Client: Here is the target, a DUF5776 domain-containing protein from Bacillales: PRKVKTLVQCDLYNSVDFTEKHKTGGTYPPGTIFTISGMGKTKGGTPRLKTKSGYYLTANTKFVKKI

And here is the starting antibody Fv: VH: EVQLLESGPGLVKPSQTLSLTCTVSGGSISSGDYEWSWIRQHPGKGLEWIGYIDSSGRAKYNPSLKSRVAMSVDTSKNQFSLTLSSVTAADTAVYYCARFDLDDYYFDIWGQGTLVTVSS VL: DIQMTQSPSSLSASVGDRVTIACRASQSIALALNWYQQKPGKAPKLLIYAADTLYSGVPSRFSGSGSGTDFTLTISSVRPEDFATYFCQQKTGNRWTFGQGTKVDIK

The predicted pose of the binder on its target:
């Protein structure tokens, strides 16, 4: 996936772990487009998208879609 | 199977501090996939979110309760806790602990709930 | 803050009826809406998330629809075990809010 579009409000994180500790404070409305540079996974196996800026975004297709 | 169980006194006098603990079994509280919440339900009414905490101790609270609420986590005991200070009769409710899924964004596991009555 | 308003507050239905419950958000939440079922004396259970996605193990007679501000939970043919209170729930930012609930009674 080269680019994705958010379907809901999404946050960016400085880790694959989306806990409060790792929030960057960046909040992005539905319709925001991110360029994806890679993927990561939590220890529990949950995939995450790595954006071009190096921050992590949800990979859940209920909340983002490929464009 | 992960289970959550609330514990604490069922009766608290006005102006005192309500203290509750949620024990997590069958899974670890130390997770990058989950956060841990307290939610209460007043008699015959709907649900009110109180706050959440992650395993590092970072918490956020409902603004309506923020001045009276504190939450904490004890990873060695696999527990997280709630204190609510200066209680009144309006704080009488069933208190639930619940697990919030950080991928699908829902509460998937709830404790059975514990009734706390604030009365003289 | 985003307020969630459910209608009706209660309804009566016979086994086999189609039941529809509405949930309205005070501002758009896109598809970030969940539905829970609560039986007396029990904790809520998740039914639907992301507006229309059934949680694992939930019977197919339950369905959800909507986006933006207007959402609907439907039970296509009510069964005796479905008489309960239903709550919608949203999360935007660091805030969770629940609807006030809809009680579905037999008859």
């Amino acid at each position: 996936p080269r680019k994705v579009k958010t379907l809901v409000q999404c946050d960016l994180y400085n880790s694959v772990d989306f806990t409060e500790k790792h929030k960057t404070g960046g909040t992005y409305p539905p319709g925001t487009i991110f360029t994806i540079s890679g993927m990561g996974k939590t220890k529990g196996g949950t995939p995450r998208l790595k954006t071009k800026s190096g921050y992590y975004l949800t990979a859940n297709t209920k909340f983002v879609k490929k464009i | 199977e992960v289970q959550l169980l609330e514990s604490g006194p069922g009766l608290v006098k006005p102006s005192q501090t309500l203290s509750l603990t949620c024990t997590v079994s069958g899974g670890s509280i130390s997770s990058g996939d989950y956060e841990w919440s307290w939610i209460r339900q007043h008699p015959g009414k709907g649900l009110e979110w109180i706050g959440y905490i992650d395993s590092s101790g970072r918490a956020k609270y409902n603004p309506s309760l923020k001045s009276r609420v504190a939450m904490s986590v004890d990873t060695s005991k696999n527990q997280f806790s709630l204190t609510l200070s200066s209680v009144t009769a309006a704080d009488t409710a069933v208190y639930y602990c619940a697990r919030f899924d950080l991928d699908d964004y829902y509460f998937d596991i709830w404790g059975q709930g514990t009734l706390v009555t604030v009365s003289s | 803050d985003i307020q969630m308003t459910q209608s009706p507050s209660s309804l009566s239905a016979s086994v086999g009826d189609r039941v529809t419950i509405a949930c309205r958000a005070s501002q758009s939440i896109a598809l970030a809406l969940n539905w829970y079922q609560q039986k007396p004396g029990k904790a809520p259970k998740l039914l639907i998330y992301a507006a229309d996605t059934l949680y694992s193990g939930v019977p197919s007679r339950f369905s959800g629809s909507g986006s933006g501000t207007d959402f609907t939970l439907t039970i296509s043919s009510v069964r005796p075990e479905d008489f309960a209170t239903y709550f919608c729930q949203q999360k935007t930012g660091n805030r969770w809010t629940f609807g006030q609930g809809t009680k579905v009674d037999i008859k």

Where does it sit on the target?

Consultant: The structures and binding outcomes are all computed predictions, not measurements. Numbering runs sequentially along each chain.

VH covers the target's stretch from F18 to K23, where VH K60 forms a salt bridge with E20, and reaches a polar patch of T42, T46, R48 and N60. VL lies mainly against target V8, P30, K62 and F63.

Client: What does VL T92I, in CDR-L3, do?

Consultant: It is predicted to improve binding, and this mutant becomes the current lead. Threonine only grazes target Q9, whereas isoleucine rests against it, probably because the larger side chain fills the gap.

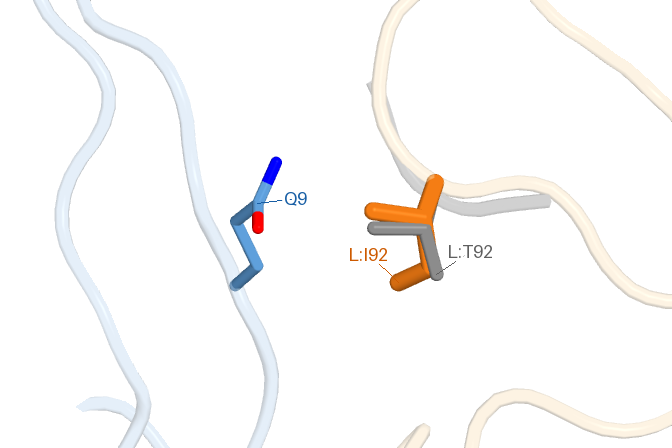
VL T92I beside target Q9, with the old side chain in gray, the new one in orange and the target's residues in blue. In every panel, a dashed line is a polar contact in that particular model; some don't hold up in repeat predictions, and the text doesn't count them.

Client: And VH G32S, in CDR-H1?

Consultant: That mutant is expected to be a much weaker binder. The glycine's backbone hydrogen-bonds to the backbone of target F18, and with serine no reliable pose emerges. So close an approach may leave little room for a side chain.

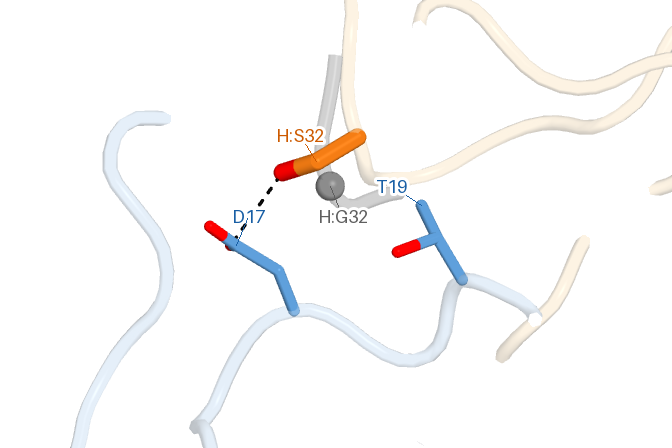
VH G32S with target D17 and T19.

Client: What about VH D103L, in CDR-H3?

Consultant: It is predicted to weaken binding greatly. The aspartate lies against target T46, forms a salt bridge with R48 and has a backbone hydrogen bond to N60. The leucine mutant cannot be placed with confidence. Leucine has a similar shape but no charge, which suggests that the pairing with R48 matters.

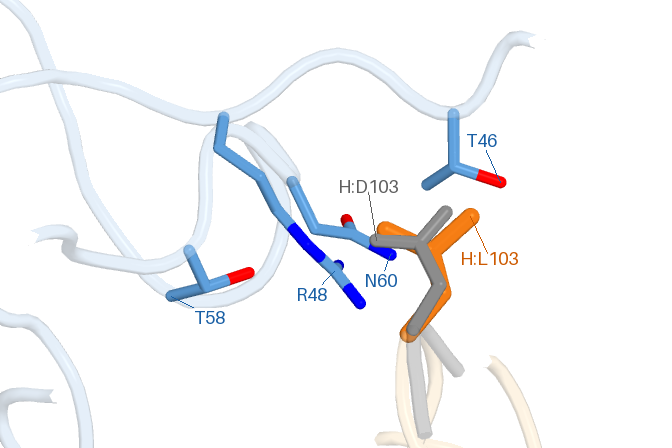
VH D103L with target T46, R48, T58 and N60.

Client: How does VH D104M, next door, fare?

Consultant: It is expected to hurt. Aspartate hydrogen-bonds to target N60, while methionine merely brushes N60 and F63. Contacts also disappear elsewhere: VH E35 with target T19, VL A50 with target F63, and the hydrogen bond from VH Y52 to target K23.

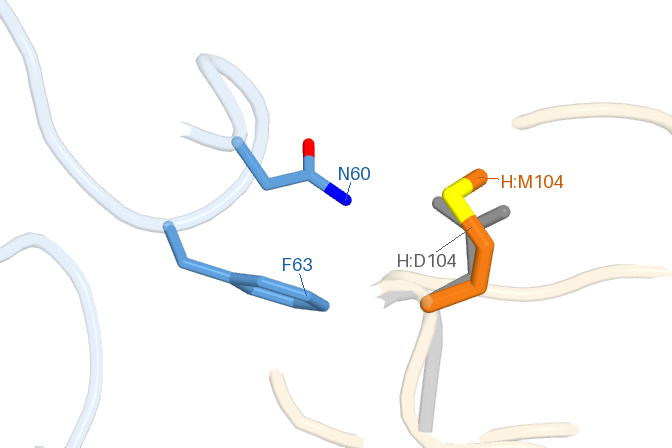
VH D104M with target N60 and F63.

Client: And VH D104E?

Consultant: This substitution is predicted to impair binding too. Glutamate keeps the charge and the hydrogen bond to target N60, yet VL A50 again loses touch with target F63. Keeping that bond is evidently not enough, and a longer side chain may disturb the fit nearby.

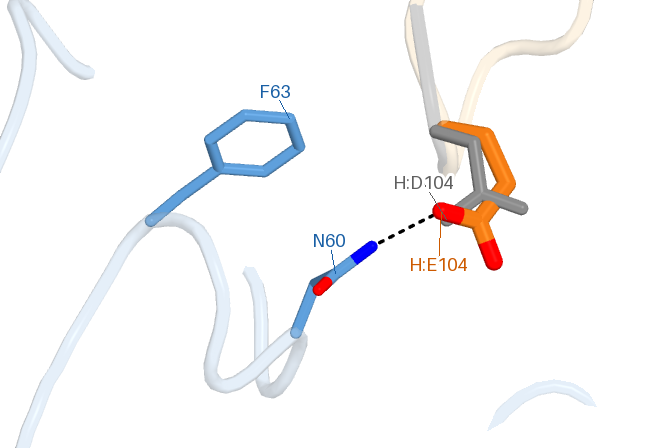
VH D104E with target N60 and F63.

Client: What happens with VH S31N, in CDR-H1?

Consultant: It is predicted to diminish binding sharply. Serine only skims target T19, and asparagine has no stable contact, so little changes directly. However, neighbouring VH G32 loses its backbone hydrogen bond to target F18. A residue with almost no contact can apparently matter by keeping its loop in shape.

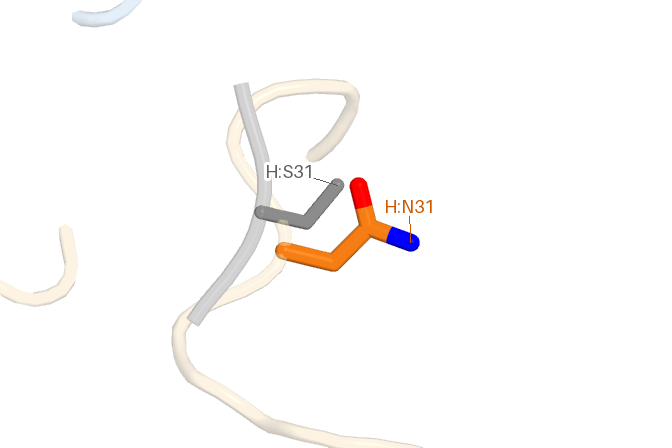
VH S31N, with no target residue close enough to be drawn.

Client: And VH L102S, in CDR-H3?

Consultant: The mutant is expected to be a far weaker binder. Leucine nestles against target F18 and T19, and the serine version finds no dependable pose. A small polar group presumably cannot replace that hydrophobic contact.

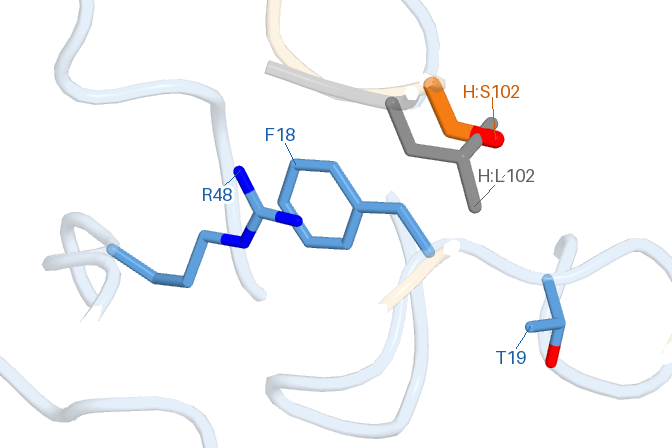
VH L102S laid onto the earlier design's pose, with target F18, T19 and R48.

Client: What about VL L31K, in CDR-L1?

Consultant: It is predicted to impair binding severely. Leucine sits against target V8 and F63, and with lysine the pose becomes uncertain. The likely cost is putting a charge, which prefers water, against nonpolar side chains.

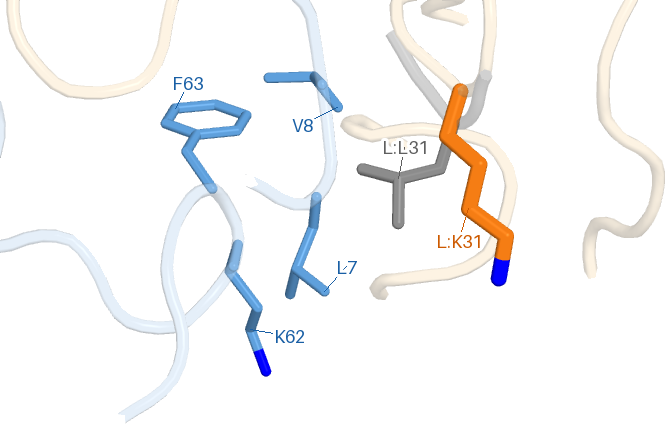
VL L31K with target L7, V8, K62 and F63.

Client: How does VH D103R compare with the current lead?

Consultant: It is expected to hurt a great deal. Aspartate's salt bridge with target R48 is no longer possible, and there is no trustworthy pose. In the original arrangement, arginine would probably bring two positive charges together.

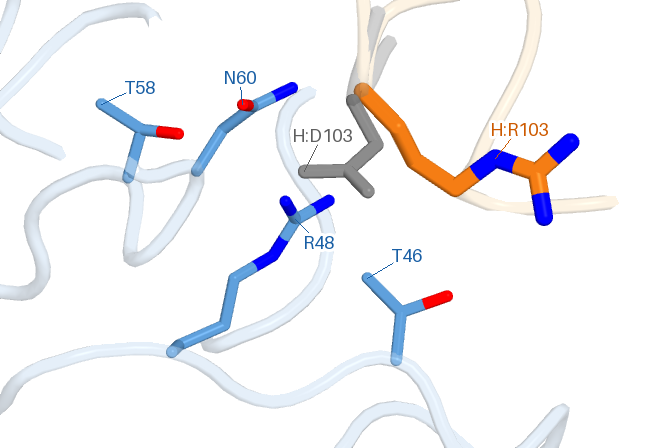
VH D103R with target T46, R48, T58 and N60.

Client: And VH D104G?

Consultant: This one is predicted to strengthen binding, so it joins VL T92I in the current lead. Glycine gives up aspartate's hydrogen bond to target N60 and only grazes N60 and F63, but VH D103 gains a further hydrogen bond to N60. Since methionine and glutamate both fare worse than aspartate, I infer that less bulk or more backbone freedom here lets VH D103 settle against the target.

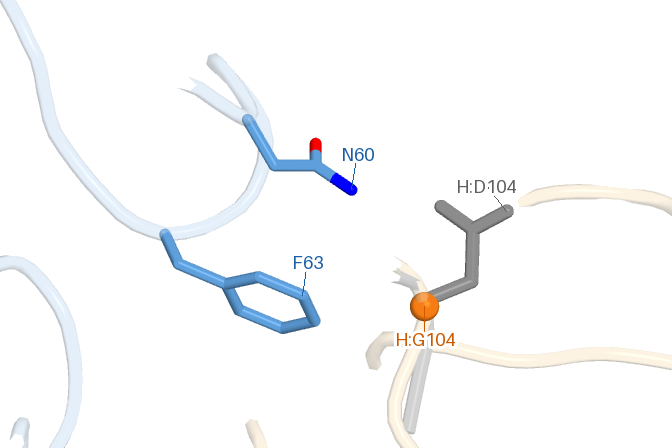
VH D104G with target N60 and F63.

Client: What does VH D103S do on that background?

Consultant: It is predicted to weaken binding drastically. The aspartate now combines its earlier contacts at target T46, R48 and N60 with the added hydrogen bond, whereas the serine mutant has no convincing pose. Polarity alone seems insufficient without aspartate's charge and reach.

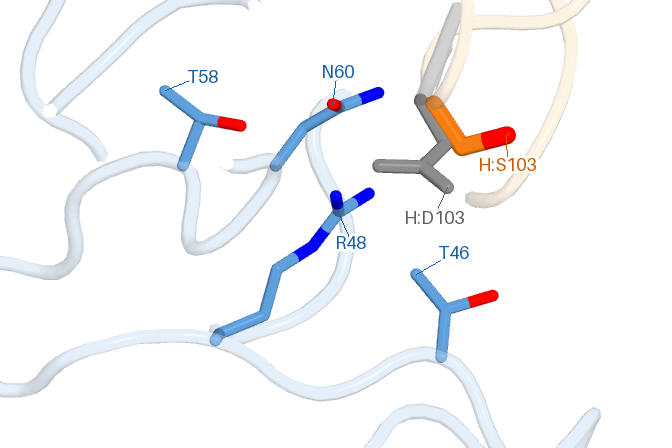
VH D103S laid onto the earlier design's pose, with target T46, R48, T58 and N60.

Client: And VH D54A, in CDR-H2?

Consultant: A much weaker binder is expected. Aspartate touches target T19 and hydrogen-bonds to the backbone of E20 and K21, in a helical turn. A carboxylate suits the exposed backbone NH groups of such a turn. Alanine's side chain cannot accept those bonds, which may be why the mutant cannot be placed reliably.

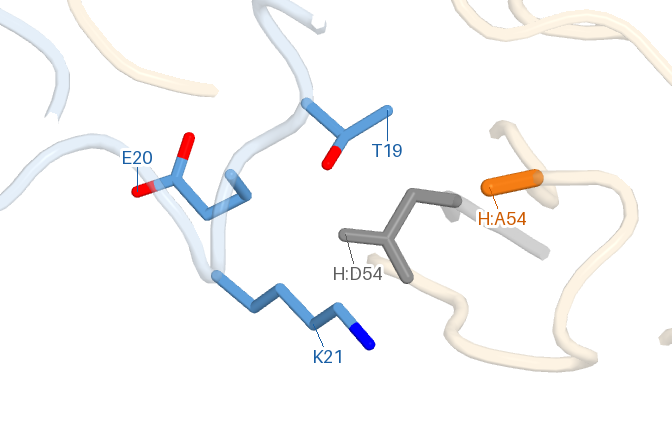
VH D54A with target T19, E20 and K21.

Client: What about VH G32P?

Consultant: It is predicted to diminish binding greatly. Proline meets target D17, but the backbone hydrogen bond to F18 is gone. VH D33 also loses its hydrogen bond to target T46, and VH E35 loses its contacts with target T19 and the E20 backbone. Proline's rigid ring and missing NH probably reshape the loop.

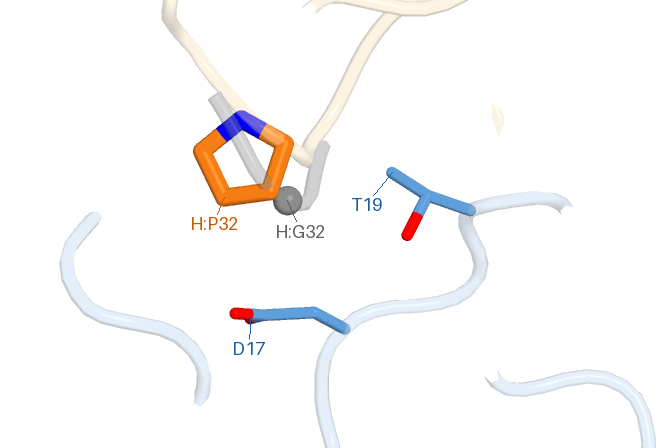
VH G32P with target D17 and T19.

Client: And VH G32F?

Consultant: That is also expected to hurt badly. Phenylalanine leans on target D17 and T19, but the F18 backbone bond is lost, along with VH D33's bond to target T46 and VH E35's contact with target T19. Small, rigid and bulky replacements all do poorly, so the loop seems to need glycine's compactness or flexibility.

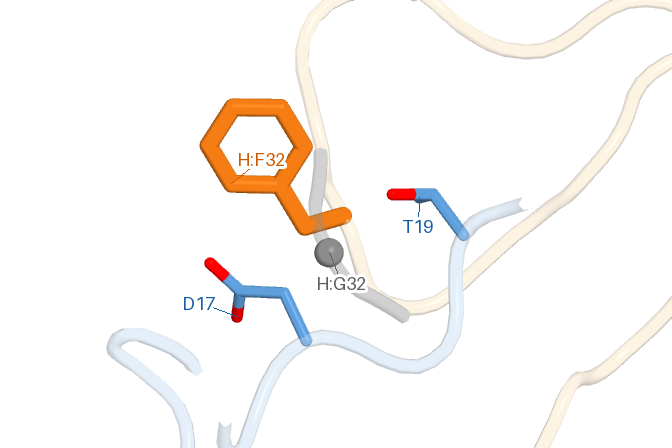
VH G32F with target D17 and T19.

Client: How about VH D103I?

Consultant: The substitution is predicted to impair binding heavily. The antibody adopts a different pose, with isoleucine against target R2, I36, G38, M39 and L49 instead of T46, R48 and N60. These new contacts reflect a move to another surface, and fit the idea that aspartate anchors the original pose.

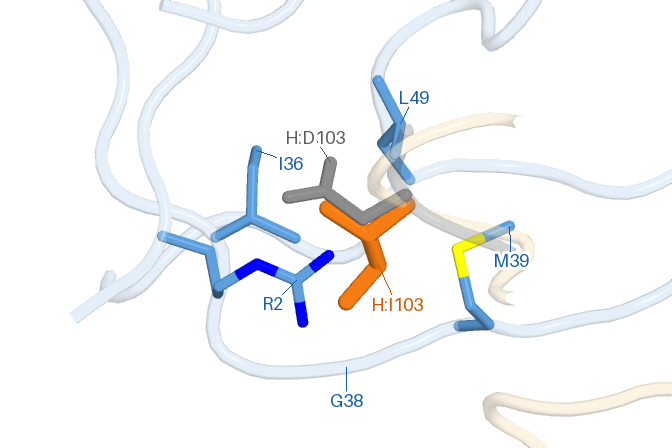
VH D103I, with the old binder laid onto the new pose, beside target R2, I36, G38, M39 and L49.

Client: What about combining VH Y52R in CDR-H2, VL L31I in CDR-L1 and VL N94S in CDR-L3?

Consultant: Together they are predicted to boost binding, and all three enter the current lead. At VH 52, tyrosine touches and hydrogen-bonds to target E20, while arginine forms a salt bridge with it, though close to the like charge of target K23. At VL 31, isoleucine stays hydrophobic and keeps the contact with target V8 but not F63. VL N94 hydrogen-bonds to target K23 in the starting design, but has no steady contact by this stage, and neither does serine. The salt bridge is a plausible contributor, but no mutant isolates any of these substitutions, so none can take the credit.

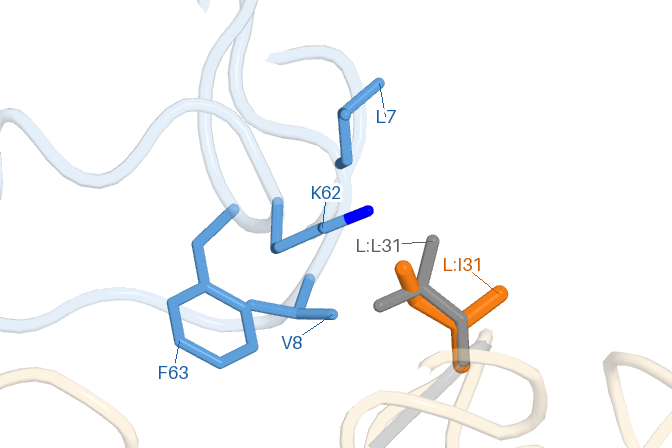
VL L31I with target L7, V8, K62 and F63.

Client: Which design comes out best overall?

Consultant: The one carrying VH Y52R and D104G with VL L31I, T92I and N94S. It is expected to be a much stronger binder than the starting design, and its interface is predicted with confidence.

Its sequence is: VH: EVQLLESGPGLVKPSQTLSLTCTVSGGSISSGDYEWSWIRQHPGKGLEWIGRIDSSGRAKYNPSLKSRVAMSVDTSKNQFSLTLSSVTAADTAVYYCARFDLDGYYFDIWGQGTLVTVSS VL: DIQMTQSPSSLSASVGDRVTIACRASQSIAIALNWYQQKPGKAPKLLIYAADTLYSGVPSRFSGSGSGTDFTLTISSVRPEDFATYFCQQKIGSRWTFGQGTKVDIK

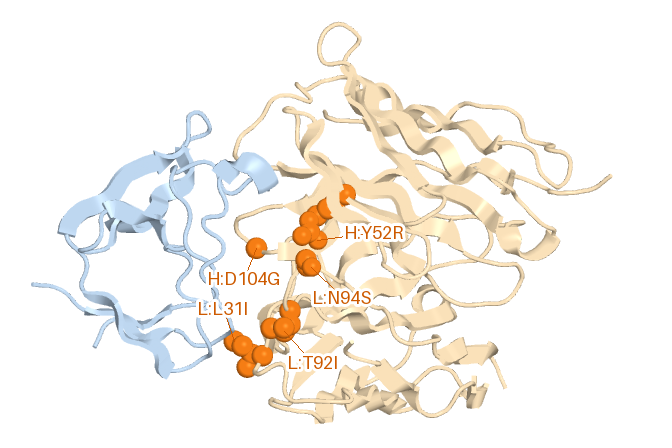
The whole final complex, with the target in pale blue, the binder in pale orange and the side chains that differ from the start as orange spheres.

Client: So what does this target want from a binder?

Consultant: The predictions favor two aspartate anchors: VH D103 against target R48 and N60, and VH D54 against the backbone of target E20 and K21. They favor glycine at VH 32 for the backbone bond to target F18, with serine kept at VH 31, and glycine at VH 104.

Hydrophobic side chains are preferred at VH 102 against target F18 and T19, at VL 31 against target V8, and at VL 92 against target Q9. The best design also meets target E20 with positive charges from VH K60 and R52, though the arginine is supported only as part of a combination.

The predictions argue against replacing either anchor, adding a side chain at VH 32, putting asparagine at VH 31, lengthening VH 104, or putting a small polar residue at VH 102 or a positive charge at VL 31.